The target was a thioredoxin-like fold domain-containing protein from an Oscillospiraceae bacterium.

Target sequence: MKKLKVFILKNCPYCIRAIAYINELVKENSAYADIEVEYIDERKDSAIADKYDYFYVPSFYIEEKKVFEGAIDKDGVRKILDKFI

Starting antibody Fv, with the heavy chain (HC) and light chain (LC) each numbered sequentially: VH: EVQLQESGPSLVKPSQTLSLTCSVTGDSVSNIDWSWIRKFPGNKLEYMGYILTSGLSRYHPSLKSRISITRDTSKNQYYLQLNSVTTEDTATYYCASFDLDVWGAGTTVTVSS VL: DIVLTQSPATLSVTPGDSVSLSCRASQSIYNYLHWYQQKSHESPRLLIKYASTLVSGIPSRFSGSGSGTDFTLSINSVETEDFGMYFCQQAAARPPTFGGGTKLEIK

Folding the sequences together gives this model.
């Protein structure tokens, strides 16, 4: 099963919005309901985060491959979730 | 009140390593996320990288092959190391908190033969 | 990443003039935009946070406006101490990034 990994920081406005967009989109479309989303906080989960090469948050990974990095809107999040269906 | 002070050389030769120290007072260096910022002669500011309270460091993609940001809790300091400098690295270097609410005074580094 | 474009690059004025400096973001940063002043040989000084909130101790002749992608710093009746560089900085995505700056200089 493919996971979506999302690297974040607490108090990052675009991170907070990205999480909200994922939750909204999963509610709006049952095709996304089975996507496993793992949130990795760079402060709390630093040992995991250290294995990945990014600079901006949020950063999105599918199968160890970065698919998006930085500020993202709801449509951008939808396009990422569409990769799972 | 947190205060920051940069220290290090003012002149570095091309191909050498630039090493700067930020001395932190008013809180432990391990309690706050820190950054290094530089201002080029043309007044452009660059957010070079950061070190989080966890010890994780992240670096601007243009620098990541030659930059290191570390800290030493026992000395209450954090550090910038920039390898293989060129004249394009001539800048004023600032230590600052991650969110830029506290800045050091800045230290000017010239890279010249 | 979010690109901030400041204009004009240089603004030459006489003390007493009123001026406006522009900062445009490549995508919406809502109100997460801060303005800094930097004089020669000094660290940046925060003037305005969250687009329009004047920082304590900053003269009331400074004001900020805008949201989304278009932001303005206004200085009503420029004083001689106001000459220097002005930067916008986004706080919506981490880490922060800066605009290219506007130089405010004496005519």
């Amino acid at each position: 099963m493919k996971k979506l990994k999302v690297f974040i920081l607490k108090n990052c406005p675009y991170c907070i919005r990205a999480i909200a967009y994922i939750n909204e989109l999963v509610k709006e479309n049952s095709a996304y309901a089975d996507i496993e989303v793992e949130y990795i906080d760079e402060r709390k989960d630093s040992a995991i985060a250290d294995k990945y090469d990014y600079f901006y948050v949020p950063s999105f990974y599918i199968e160890e491959k970065k698919v998006f990095e930085g500020a993202i809107d709801k449509d951008g999040v939808r396009k990422i979730l569409d990769k799972f269906i | 009140e947190v205060q920051l002070q940069e220290s290090g050389p003012s002149l570095v030769k091309p191909s050498q390593t630039l090493s700067l120290t930020c001395s932190v007072t008013g809180d432990s260096v391990s309690n706050i996320d820190w950054s290094w910022i530089r201002k080029f002669p043309g007044n452009k500011l660059e957010y070079m990288g950061y070190i989080l309270t966890s010890g994780l460091s992240r670096y601007h993609p243009s620098l990541k092959s030659r930059i290191s940001i570390t800290r030493d809790t026992s000395k209450n300091q954090y550090y910038l190391q920039l390898n293989s400098v060129t004249t394009e690295d001539t800048a004023t270097y600032y230590c600052a908190s991650f969110d830029l609410d506290v800045w050091g005074a800045g230290t000017t580094v010239t890279v010249s033969s | 990443d979010i690109v901030l474009t400041q204009s004009p690059a240089t603004l030459s004025v006489t003390p007493g003039d009123s001026v406006s400096l522009s900062c445009r973001a490549s995508q919406s940063i809502y109100n997460y935009l801060h303005w800094y002043q930097q004089k020669s040989h000094e660290s940046p000084r925060l003037l305005i946070k969250y687009a329009s909130t004047l920082v304590s101790g900053i003269p009331s002749r400074f004001s900020g406006s805008g949201s989304g992608t278009d932001f303005t710093l206004s200085i009503n009746s420029v004083e001689t101490e106001d000459f220097g560089m002005y930067f916008c900085q986004q706080a919506a995505a981490r880490p922060p990034t800066f605009g290219g700056g506007t130089k405010l200089e004496i005519k």

All structures here were computed, and the binding outcomes are predictions drawn from them rather than measurements.

## LC position 93, threonine

The first candidate changed A to T at LC position 93, where alanine rested against target Y14. Predicted binding was essentially unchanged, so the starting design remained the reference, the best so far. Threonine kept that contact and also reached target A71, suggesting room for a small branched side chain but little reward.

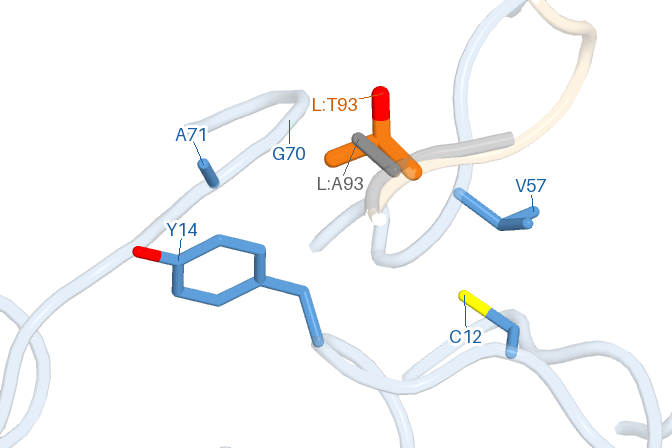
A to T at LC position 93 near target Y14 and A71, with the old side chain gray, the new one orange and target residues blue. Dashes in these pictures mark polar contacts in a single prediction; the text counts only contacts that most of the models share.

## HC position 58, isoleucine

Next came R to I at HC position 58. The arginine formed a salt bridge with target E42, hydrogen-bonded to the target backbone at A49 and Y52, and both lay against and hydrogen-bonded to target Y54. Predicted binding fell sharply, and the mutation was dropped. No reliable complex emerged, probably because a hydrocarbon side chain could replace neither the charge nor the hydrogen bonds.

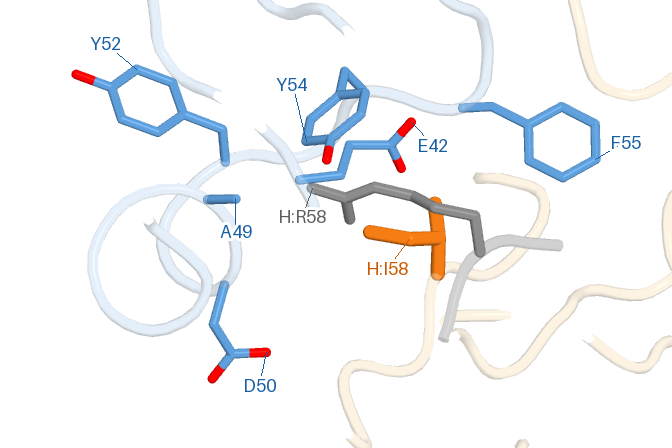
R to I at HC position 58, with target E42, A49, Y52 and Y54.

## HC position 34, leucine

W to L at HC position 34 replaced a residue with no consistent target contact. The modelled interface improved, and this candidate became the reference.

Leucine did not engage the target either. Elsewhere, HC S54 and L56 reached target S46, and HC P61 met target Y56. HC Y50 lost target F55, while HC L56 and R58 lost their contacts with target E42. A smaller residue may have let the neighboring loops settle differently, though this mixed exchange did not clearly explain the gain.

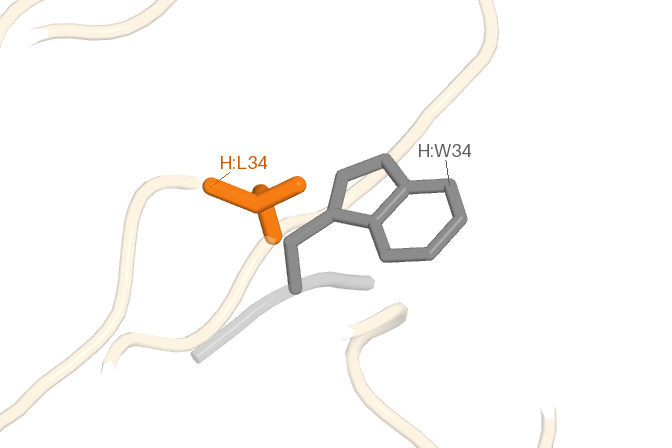
W to L at HC position 34, with no target residue close enough to draw.

## HC position 52, serine

The leucine at HC position 52 lay against target E42 and R43. Changing L to S gave a candidate that was superior by the score, and it became the reference.

Serine made no lasting target contact. HC S54 switched its hydrogen bond from target S46 to D50, and HC L56 lost target S46 and A49. Removing a greasy side chain from beside charged residues may have helped.

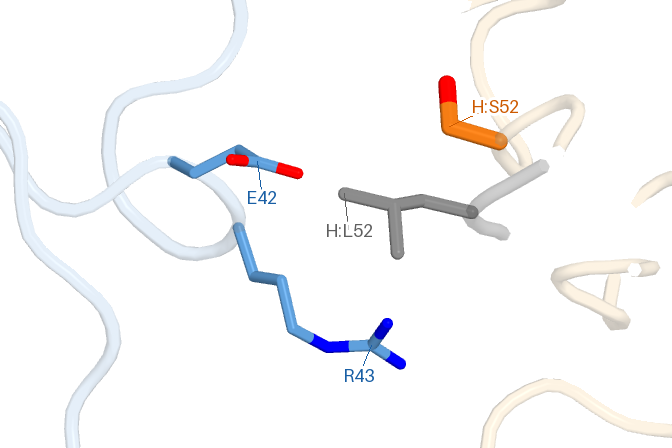
L to S at HC position 52, beside target E42 and R43.

## LC position 92, glutamine

This candidate changed A to Q at LC position 92, which sat against target P13 and Y14. The modelled interface deteriorated badly, and alanine stayed.

Glutamine hydrogen-bonded to the backbone of target N11 and touched N11, C12 and P13. However, LC I2 and S28 lost target Y14, and LC Y30 lost target P13. The longer side chain apparently displaced the light chain from this patch.

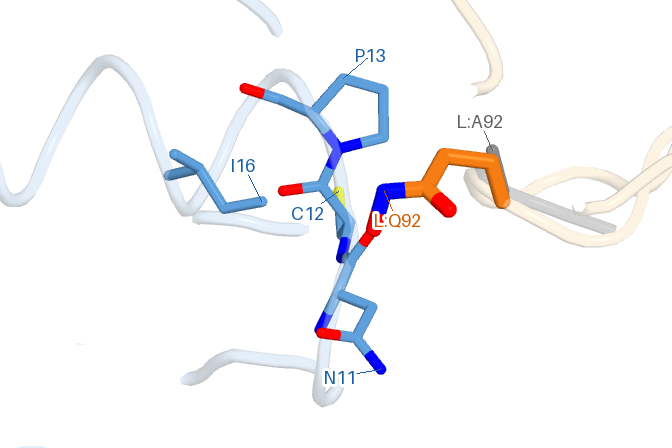
A to Q at LC position 92 near target N11, C12 and P13, with the old binder laid onto the new pose.

## LC position 94, glycine

R to G at LC position 94 removed an arginine that, in the reference, paired with target E42, leaned on target F55 and hydrogen-bonded to its backbone. This was expected to reduce affinity greatly and was discarded. The complex could not be modelled with confidence. Glycine offered no side chain for those interactions and may also have loosened the loop.

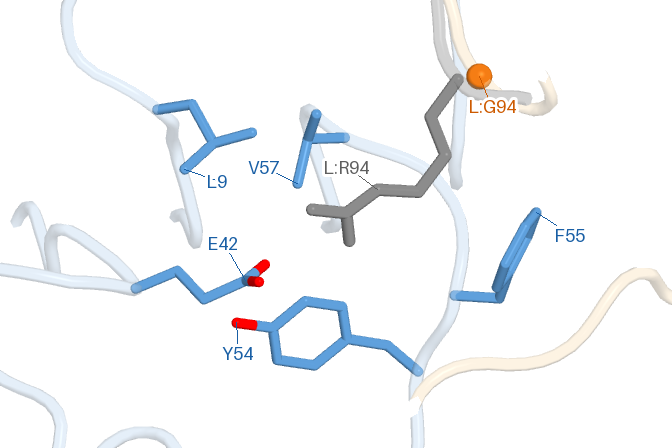
R to G at LC position 94, laid onto the earlier pose near target E42 and F55.

## LC position 92, arginine

Another candidate changed A to R at LC position 92, the alanine against target P13 and Y14. It was far inferior by the score and was set aside. No dependable pose was found. Together with glutamine, this suggested a site too tight for long side chains.

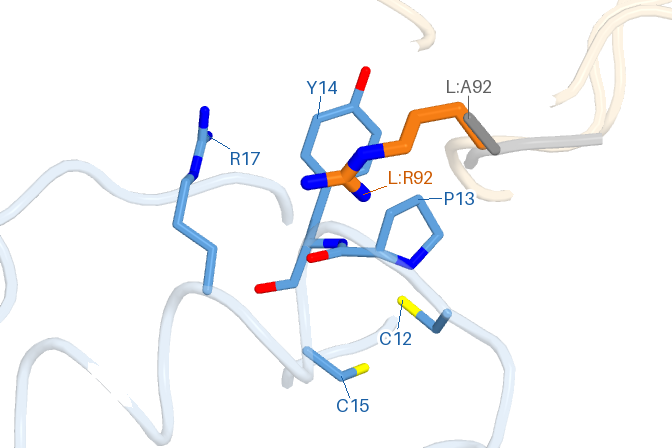
A to R at LC position 92, laid onto the earlier pose near target P13, Y14 and R17.

## LC position 95, glycine

P to G at LC position 95 replaced a proline nestled against target F55 and Y56. Predicted binding was reduced, so proline was retained. Glycine only grazed target F55, although LC Y32 gained a hydrogen bond to the target N11 backbone. The proline ring likely supplied both loop rigidity and a nonpolar surface for the aromatic pair.

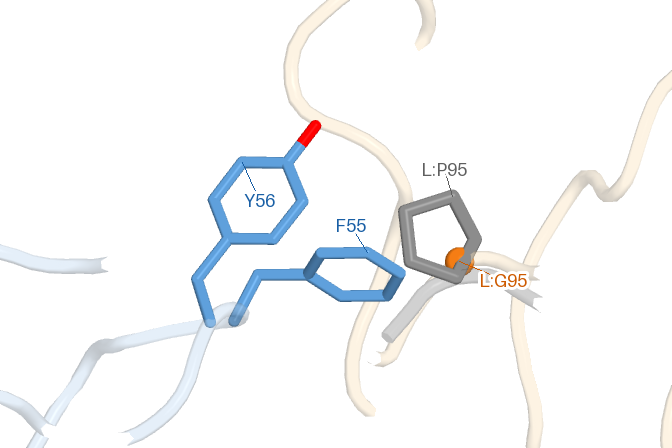
P to G at LC position 95, beside target F55 and Y56.

## LC position 93, phenylalanine

At LC position 93, where alanine touched target Y14, this candidate changed A to F. The mutation was expected to reduce affinity substantially and was not kept. Phenylalanine still touched target Y14, but LC I2, S28 and Y30 all lost it. A site that tolerated threonine seemed unable to fit a ring without pushing those neighbors away.

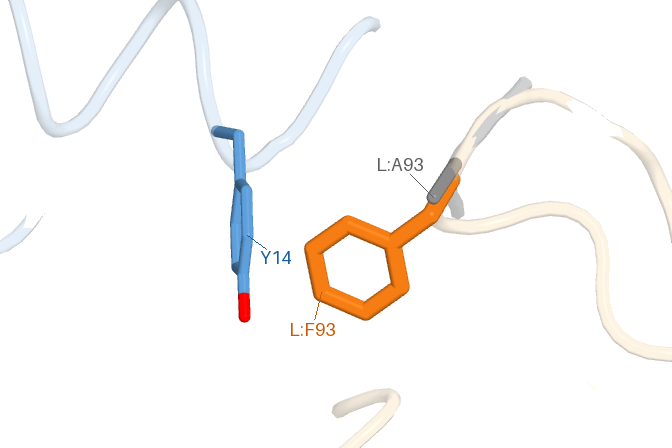
A to F at LC position 93, beside target Y14.

## LC position 30, phenylalanine

Y to F at LC position 30 removed the hydroxyl from a tyrosine that contacted target P13 and Y14 and hydrogen-bonded to target R17. Predicted binding barely moved, and the reference stood. Phenylalanine lay against the same residues without the hydrogen bond, implying that the hydroxyl contributed little.

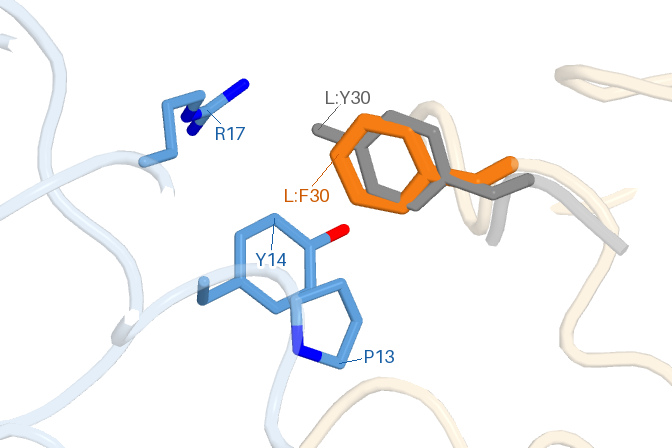
Y to F at LC position 30, with target P13, Y14 and R17.

## HC position 57, threonine

S to T at HC position 57 altered a residue with no stable hold on the target. The mutation was expected to enhance affinity and was carried into a new reference.

Threonine also stayed clear of the target. Next door, HC L56 regained target E42 and S46, while HC S54 moved its hydrogen bond from target D50 back to S46. Threonine's branching favors an extended backbone and may have steadied this stretch.

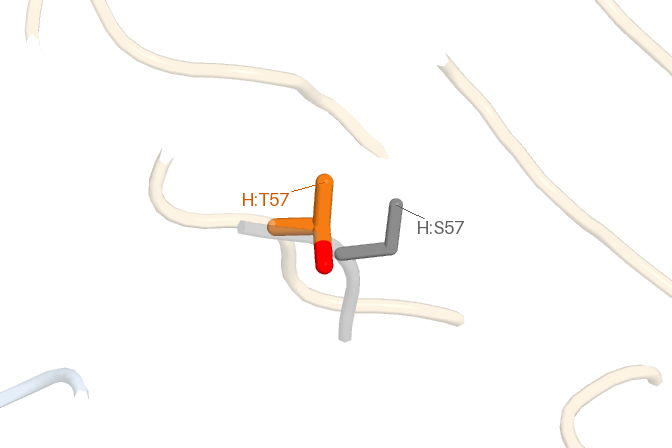
S to T at HC position 57, with no target residue close enough to draw.

## HC position 50, arginine

The tyrosine at HC position 50 pressed against target E42 and hydrogen-bonded to it. With Y changed to R, the modelled interface deteriorated markedly, and tyrosine stayed.

The arginine made a salt bridge with target E42 and a hydrogen bond to the target F55 backbone, and other contacts appeared, including HC D33 against target R43. But HC R58 lost its salt bridge to target E42 and a hydrogen bond to target Y54, while HC P61 lost target Y56. The added positive charge probably competed with arginines already serving target E42.

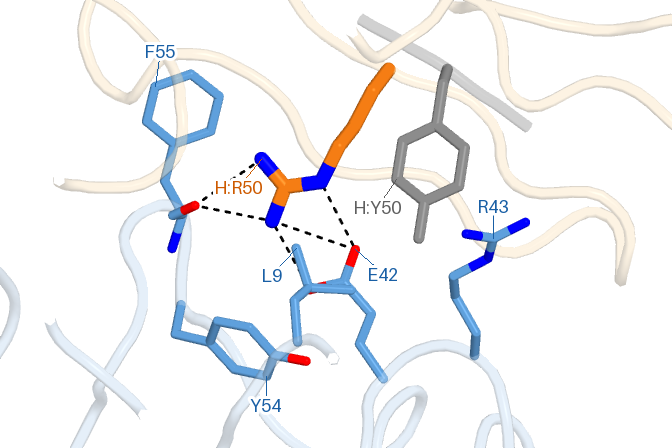
Y to R at HC position 50, near target E42, R43, Y54 and F55.

## HC position 54, lysine

S to K at HC position 54 replaced a serine hydrogen-bonded to target S46. The candidate was about level by the score and was not adopted. Lysine touched target S46 without that bond, and HC L56 lost target S46 and A49. These contacts appeared to be dispensable.

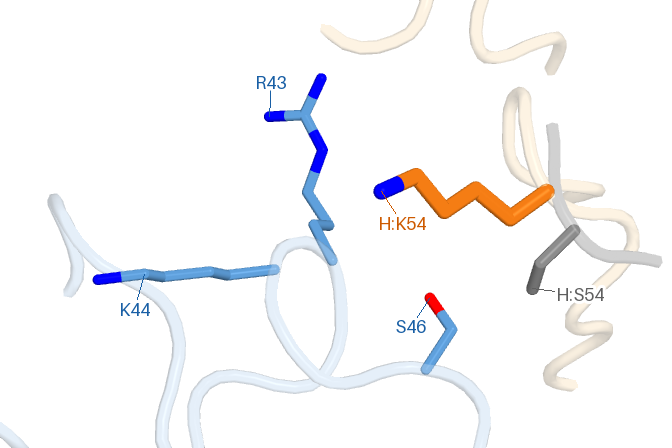
S to K at HC position 54, near target R43, K44 and S46.

## HC position 58, methionine

This candidate changed R to M at HC position 58. In the reference, the arginine paired with target E42, hydrogen-bonded to the target backbone at A49, Y52 and Y54, and engaged the Y54 side chain. Predicted binding was greatly reduced, so arginine remained. As with isoleucine, no trustworthy pose emerged, suggesting that length and flexibility could not substitute for a charged hydrogen-bond donor.

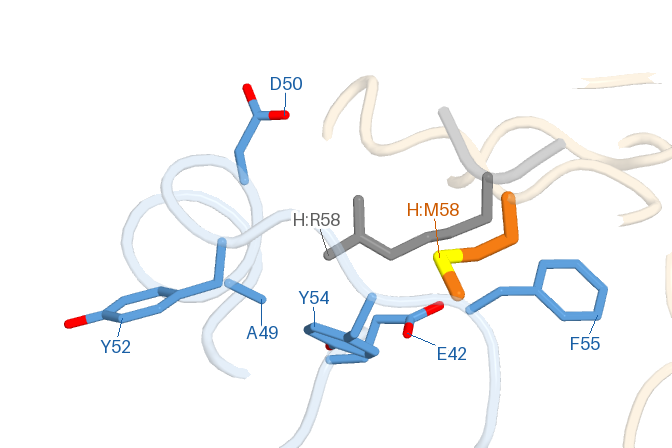
R to M at HC position 58, laid onto the earlier pose near target E42, A49, Y52 and Y54.

## HC position 59, methionine

Y to M at HC position 59 replaced a tyrosine that only brushed target F55. The modelled interface neither improved nor deteriorated appreciably, and the reference was kept. Methionine's contact was equally faint, though HC Y47 lost target F55 and LC P95 lost target Y56. The position seemed peripheral.

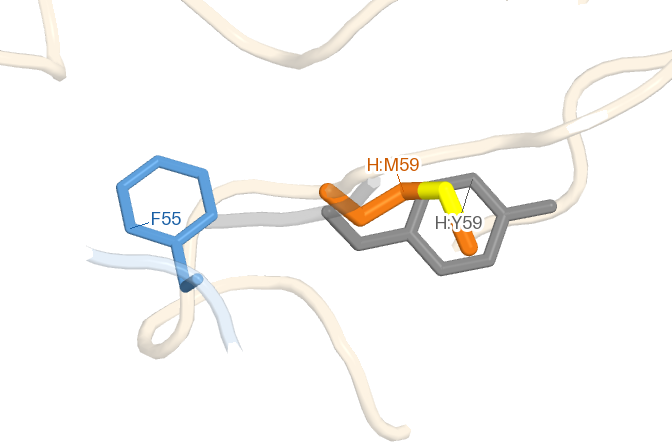
Y to M at HC position 59, near target F55.

## What the predictions favored

The best design combined W to L at HC position 34, L to S at HC position 52 and S to T at HC position 57. It was far superior to the start by the score, with a confidently modelled interface.

Final sequence: VH: EVQLQESGPSLVKPSQTLSLTCSVTGDSVSNIDLSWIRKFPGNKLEYMGYISTSGLTRYHPSLKSRISITRDTSKNQYYLQLNSVTTEDTATYYCASFDLDVWGAGTTVTVSS VL: DIVLTQSPATLSVTPGDSVSLSCRASQSIYNYLHWYQQKSHESPRLLIKYASTLVSGIPSRFSGSGSGTDFTLSINSVETEDFGMYFCQQAAARPPTFGGGTKLEIK

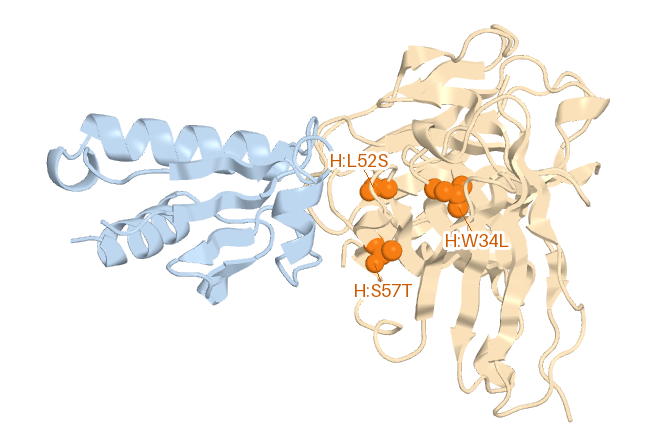
The final complex, with the target pale blue, the binder pale orange and side chains that differ from the start as orange spheres.

Around target E42 and the stretch from A49 to Y56, the predictions favored arginines at HC 58 and LC 94, which paired with the acid and hydrogen-bonded to the target backbone. They preferred tyrosine to another arginine at HC 50, and proline to glycine at LC 95, against target F55 and Y56. Around target P13 and Y14, they favored small residues, with alanine at LC 92 and alanine or threonine at LC 93, alongside either tyrosine or phenylalanine at LC 30.

The predicted gains came from HC positions 34, 52 and 57, whose new side chains had no steady target contact and probably acted indirectly. The changes to avoid, by these predictions, were removing the anchoring arginines, crowding target E42 with more positive charge, putting glycine at LC 94 or 95, and adding bulk beside target P13 and Y14.